Refining a minibinder against the VHS domain of TOM1-like protein 6

The target is the VHS domain of TOM1-like protein 6 from Arabidopsis thaliana. Its binding site is a mostly helical surface where a hydrophobic patch lies among charged side chains. All structures and binding outcomes described here are computed predictions, not measurements.

Target sequence: ATSDLLLGPDWTTNMEICDSVNSLHWQAKDVVKAVKKRLQHKSSRVQLLALTLLETLVKNCGDYLHHQVAEKNILGEMVKIVKKKADMQVRDKILVMVDSWQQAFGGPEGKYPQYYWAYDELRRSGVEFP

Starting binder, 76 residues: SEQIARLWRKYERNQRILQEELAAKQRRLAAGGLGDEEERKVEADILILKFELSILPDDYRKLFADLERKIAAAAN

Structure prediction before any mutation:
Amino acid sequence: ATSDLLLGPDWTTNMEICDSVNSLHWQAKDVVKAVKKRLQHKSSRVQLLALTLLETLVKNCGDYLHHQVAEKNILGEMVKIVKKKADMQVRDKILVMVDSWQQAFGGPEGKYPQYYWAYDELRRSGVEFP
Amino acid sequence: SEQIARLWRKYERNQRILQEELAAKQRRLAAGGLGDEEERKVEADILILKFELSILPDDYRKLFADLERKIAAAAN
């Protein structure tokens, strides 16, 4: 049991999930749906795990994943969570992720403007980013 | 300490819950009879649960580190 906590992130499993999404384009749709469902879970722990997965997918997967993030409006769900004063860990993680993404993906004129639009909505609502 | 023991029990409980969810999804897939769309949904759930199980130890490592710092500060 103690040895489980000495391991870093399971790189093999991360590669496995991204390989599945990249190799089987239809899986991106169902994976993003499943992540969104986990993000809507009442448990903040489940929400945090879902956000970590989404972060991994956005970082490591190609155009199909980004298209599904936009199409499934998972960013709208994230904005809603921040606005309804959810658990502080969940809220802070979302804010860090959205801020990072709007910078990484070139803003409103970039390839994936949905990340800027989520950022801008939060900024306009008065949210302070960490 | 008792605080550390409680955190270990919480970690083990959360891990067990995820393992049970994963096993249930794997059994559902193995039983067959799903249409194509439902099968894909179950497969996606399995991938999600496997990922969650893979990062849970790192998540709790951070919680244990924070608890140890809190205990050390209080012993001052």

The binder's second helix lays I48, F51 and I55 on the patch, which includes target I17, L49, T52 and L53. From the first helix, W8 and Y11 rest against target L5. Salt bridges join binder E21 and E52 to target R38, binder R40 to target D30, and binder D59 to target R45. Each round makes one or more swaps in the template, the best binder so far, and is judged against it.

Round 1 makes the swap I55T, and the modelled interface improves slightly. Isoleucine touches target L49 and T52, while the smaller threonine keeps only L49. The spot may suit a less bulky, more polar residue, though the contacts alone do not explain the gain. T55 enters the template.

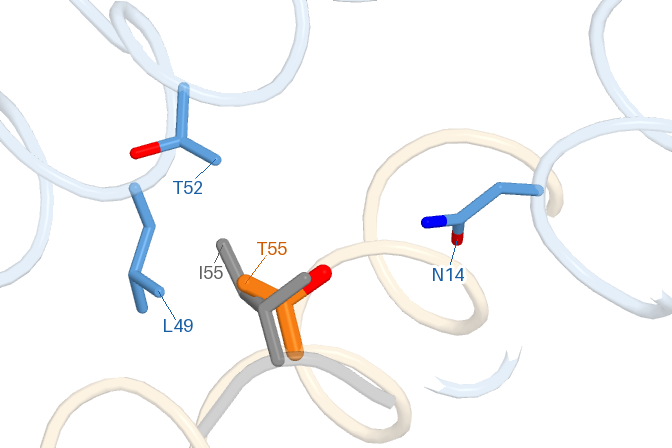
Binder I55T beside target N14, L49 and T52, with the old side chain gray, the new one orange and target residues blue. The close-ups each come from a single predicted structure, whose polar contacts are dashed; the text follows the consensus of the predictions, so the two can differ.

Round 2 tries R40F/R61D, and the modelled interface deteriorates sharply. In the template, binder R40 lies against target W26 and pairs with D30, while binder R61 touches target L7 and hydrogen-bonds to its backbone. The variant cannot be placed reliably on the target. Losing these arginine interactions is a plausible cause, but the two swaps cannot be separated, and both are dropped.

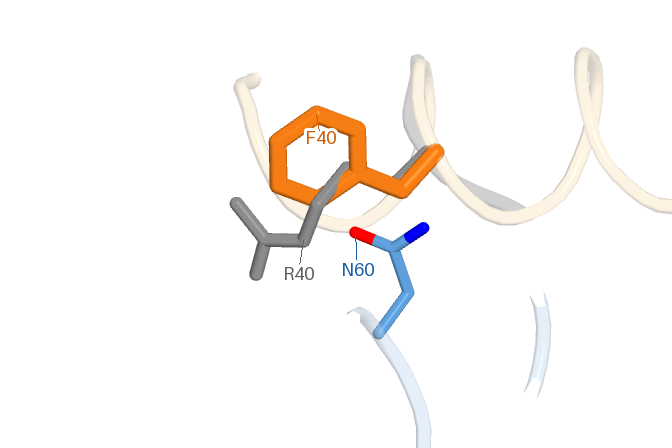
R40F near target N60, with the old binder laid onto the new pose.

With D58E in round 3, the modelled interface is essentially unchanged. Aspartate only grazes target L7 and P9, whereas the longer glutamate settles against P9 with the same charge. The closer contact brings no evident benefit, so the template keeps D58.

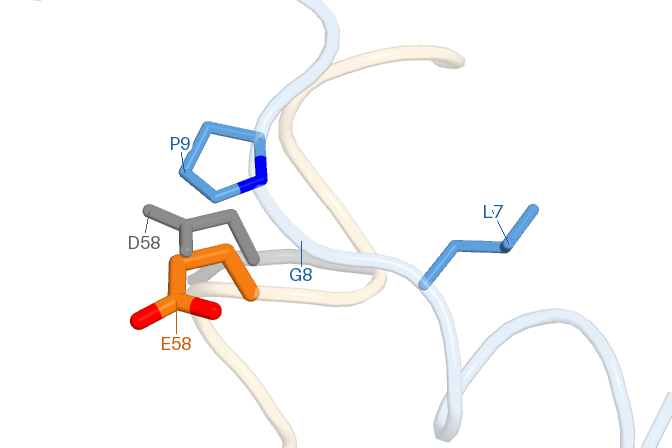
D58E beside target L7, G8 and P9.

Round 4 brings K41E, and the modelled interface improves. The binder's lysine sits near target K33, putting two positive charges together, whereas glutamate forms a salt bridge with it. Turning repulsion into attraction probably accounts for the gain, and E41 is carried forward.

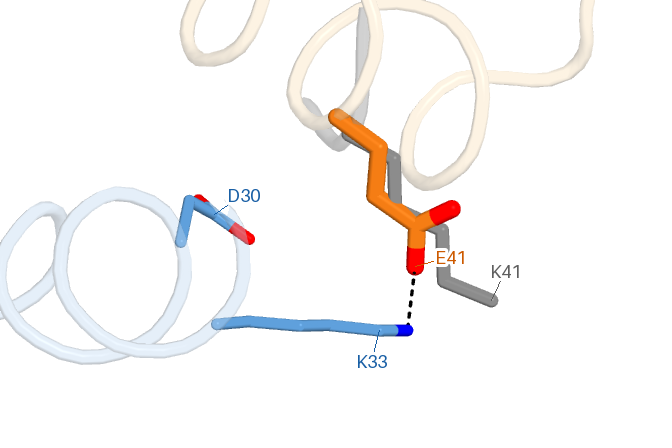
K41E beside target D30 and K33.

E41D follows in round 5, and the modelled interface holds steady. Aspartate keeps the bridge to target K33, although it also lies near the negative charge of target D30. Charge appears to matter more than length here. The template retains E41.

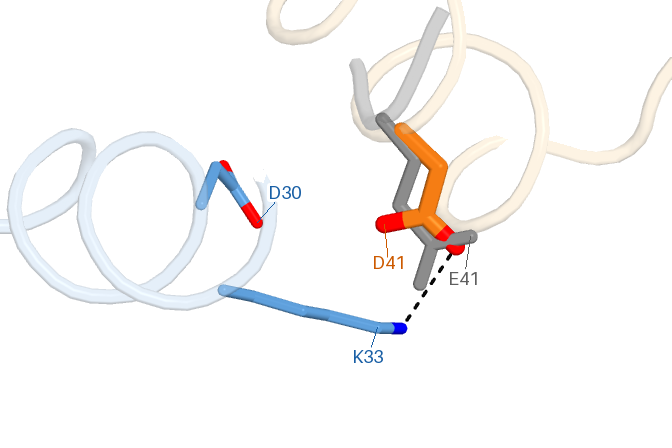
E41D beside target D30 and K33.

Round 6 combines D59S/L63A, and the modelled interface improves. Binder D59 forms a salt bridge with target R45, and serine replaces this with hydrogen bonds from both its side chain and its backbone. Binder L63 only brushes the same arginine, and alanine makes no lasting contact. This round alone cannot say which swap helps, but it shows that a design can give up a salt bridge and come out ahead. Both swaps join the template.

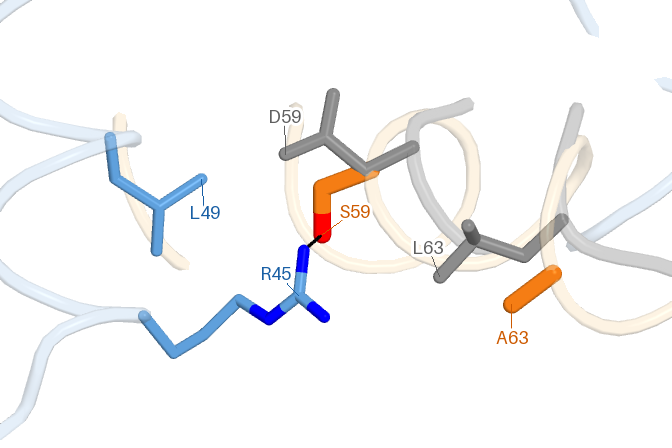
D59S/L63A beside target R45 and L49.

In round 7, E43K/A63L leaves the modelled interface about where it was. Binder position 43 makes no persistent target contact with either charge, and the restored leucine just skims target R45 and Q89. Binder S59 loses its hydrogen bonds to target R45 without a net cost, which suggests they are not essential. Neither swap is kept.

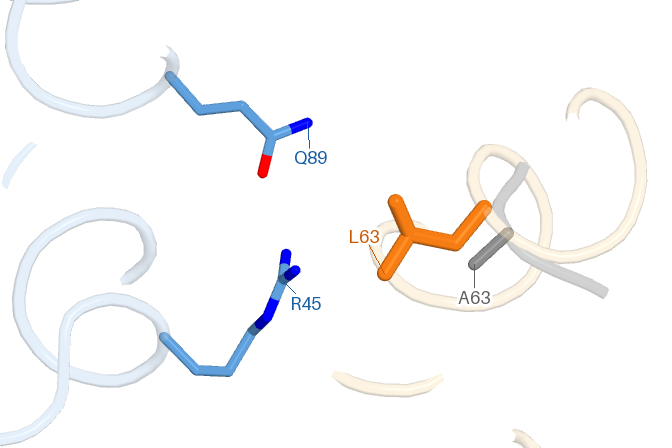
A63L beside target R45 and Q89.

Round 8 makes E43K alone, with no appreciable change in the modelled interface. Neither glutamate nor lysine engages the target, so this charge reversal, unlike the one at binder position 41, has no direct partner to act on. The template stays as it is.

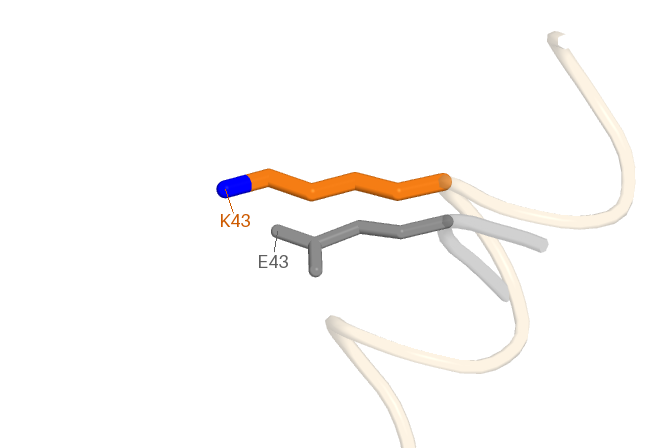
E43K, with no target residue close enough to be drawn.

Round 9 makes A63L alone, and the modelled interface stays level. Leucine reaches target R45, which alanine does not, yet gains nothing by it. Since either residue serves at binder position 63, the improvement in round 6 most likely comes from D59S. A63 remains in the template.

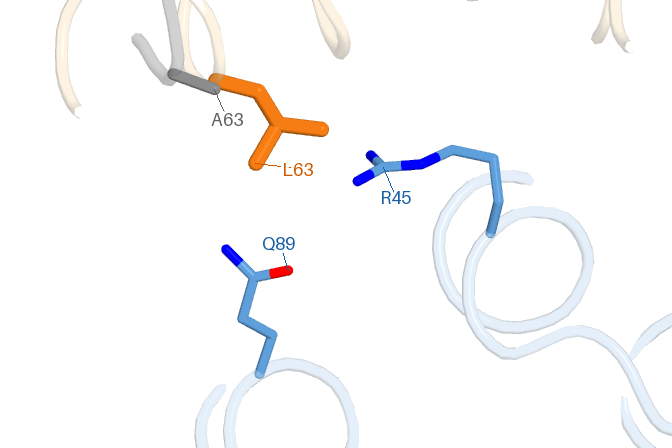
A63L with target R45 and Q89.

With E68I in round 10, the modelled interface deteriorates. Neither side chain holds a contact with the target, and the small rearrangements elsewhere offer no clear explanation. Replacing a charge with a hydrophobic, beta-branched residue can be unfavorable on an exposed helix, but that is only a possibility here. E68 stays.

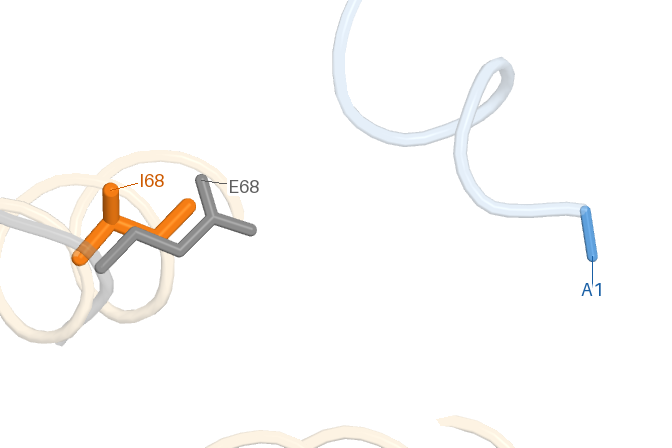
E68I with target A1.

Round 11 pairs E43K/I48V, and the modelled interface improves. Binder position 43 still has no partner. Binder I48 touches target A34, R38 and L53, while valine, one carbon smaller, touches only L53, and binder E52 now rests against target R38. Because E43K alone is neutral on the same template, I48V is the likely cause, perhaps by leaving room for that glutamate and arginine to fit together. Both swaps are carried forward.

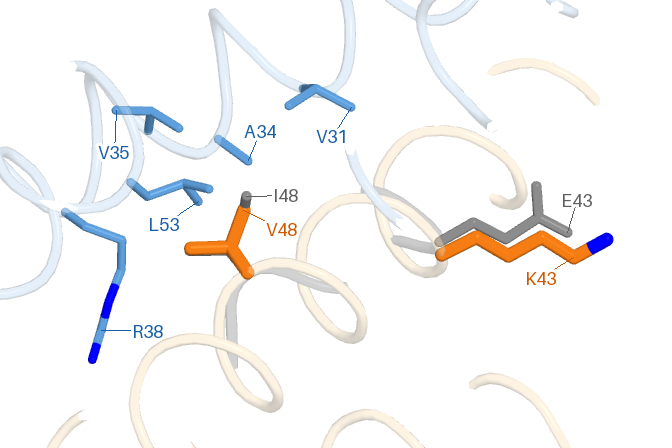
E43K/I48V with target V31, A34, V35, R38 and L53.

After E21Y/S59M in round 12, the modelled interface is much the same. At binder position 21, tyrosine trades the salt bridge with target R38 for simple packing. At position 59, methionine trades serine's hydrogen bonds for contact along target R45, L48 and L49. Each swap may be tolerated, or one may offset the other. The template takes neither.

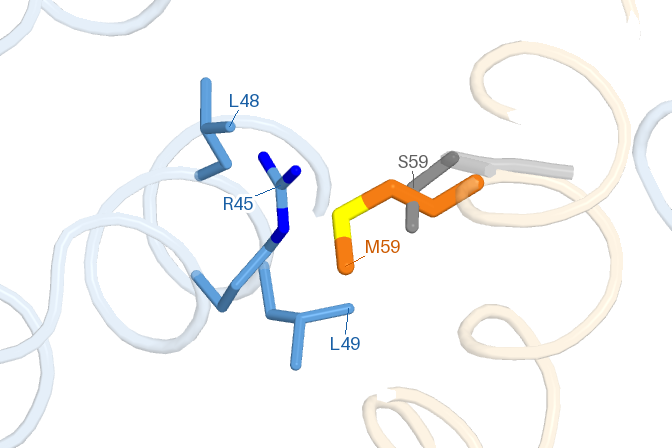
S59M beside target R45, L48 and L49.

Round 13 tries V48I/E52R, and the modelled interface deteriorates severely. The binder adopts a different pose: its residue 48 leaves target L53 for F105, K111 and Y112, and its residue 52 leaves target R38 and L49 to hydrogen-bond with the backbone of N60. In the original pose, the new arginine would face target R38, replacing a salt bridge with repulsion. That plausibly drives the move, although E52R is not tested alone. Both swaps are discarded.

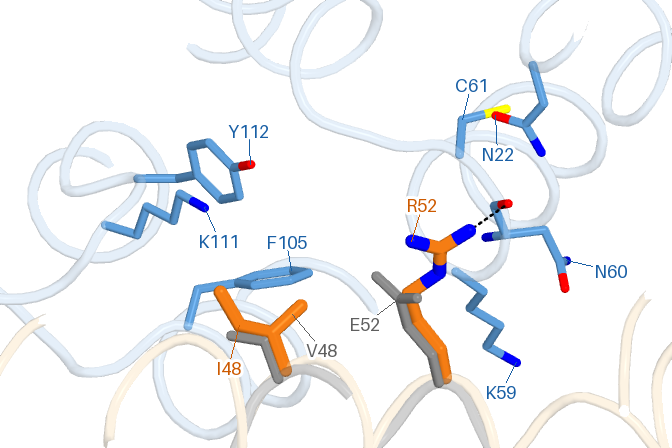
V48I/E52R with target residues including N60, F105, K111 and Y112, the old binder laid onto the new pose.

In round 14, T55A/S59D makes the modelled interface deteriorate. Aspartate restores the salt bridge to target R45 in place of serine's hydrogen bonds. The pose shifts, and alanine meets target L6, whereas threonine lightly touches target P9 and L49. Binder F51 also loses target I17. The result fits the earlier preference for serine over aspartate, but T55A may share responsibility. The template is unchanged.

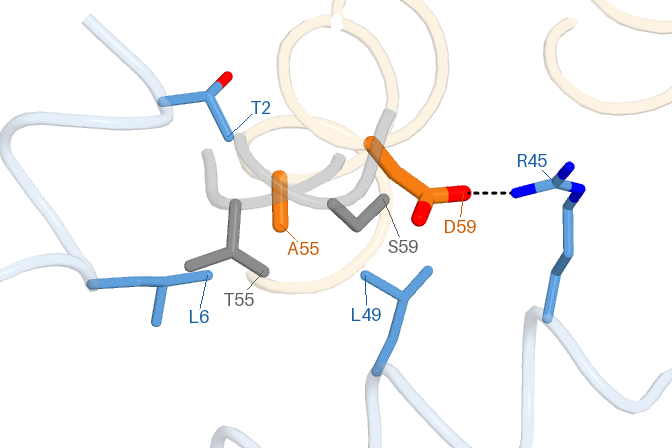
T55A/S59D with target T2, L6, R45 and L49.

Round 15 introduces L47I/V48I, and the modelled interface deteriorates. In a shifted pose, binder residue 47 keeps target I17 and adds L6, while binder residue 48 keeps target L53 and adds A34 and R38. Meanwhile, binder E52 loses its close fit against target R38. The added contacts may therefore reflect crowding, and neither swap is kept.

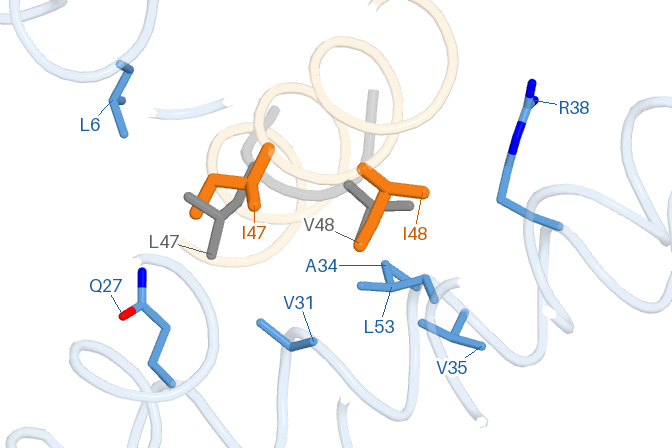
L47I/V48I with target residues including L6, A34, R38 and L53.

With R28K/V48I in round 16, the modelled interface deteriorates. Binder position 28 has no stable target contact as arginine or lysine. Isoleucine again reaches beyond target L53 to R38, and binder E52 again loses its packing on that arginine. Together with rounds 11 and 15, this points to the extra bulk at binder position 48, though an effect of R28K is not excluded. The template stands.

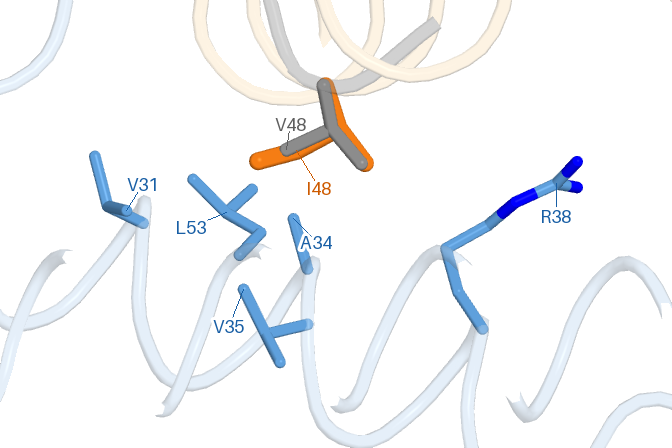
V48I beside target V31, A34, V35, R38 and L53.

The best design overall comes from round 11 and carries K41E/E43K/I48V/I55T/D59S/L63A. Its modelled interface improves greatly on that of the starting binder and is predicted with confidence.

Final binder sequence: SEQIARLWRKYERNQRILQEELAAKQRRLAAGGLGDEEEREVKADILVLKFELSTLPDSYRKAFADLERKIAAAAN

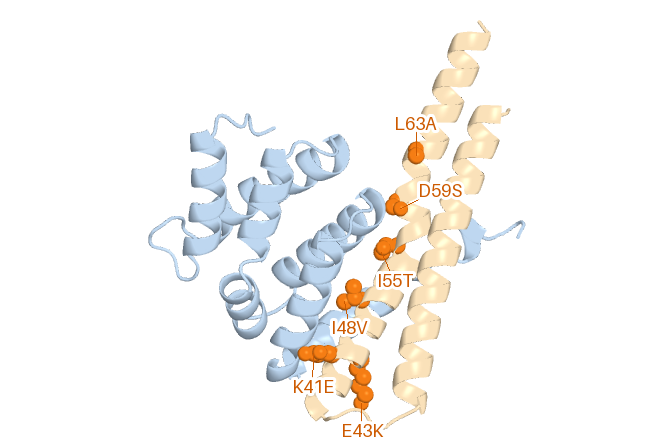
The final complex, with the target pale blue, the binder pale orange and the side chains that differ from the start as orange spheres.

Against this target, the predictions favor a hydrophobic center with carefully sized side chains. Binder F51 spans target N14, I17, T52 and L53, binder L47 covers target I17, and binder A44 sits against target D30 and V31. Binder W8, Y11 and P57 gather around target L5. These contacts are part of the final model, but their individual worth is untested. The swaps themselves favor valine over isoleucine at binder position 48 and, slightly, threonine over isoleucine at 55.

Around that center, the predictions mostly favor complementary charge. Binder position 41 does well with either acidic residue facing target K33. The final model also pairs binder D45 with target K37, binder E21 and E52 with target R38, and binder R40 with target D30. Target R45 is the exception, since serine at binder position 59 fares better than a bridging aspartate. Binder positions 43, 58 and 63 tolerate the alternatives tried.

The predictions argue against positive charge opposite target K33 or, less certainly, R38. On the binder, they also disfavor extra bulk at position 48, isoleucine at 68, and replacing R40 and R61 together with phenylalanine and aspartate.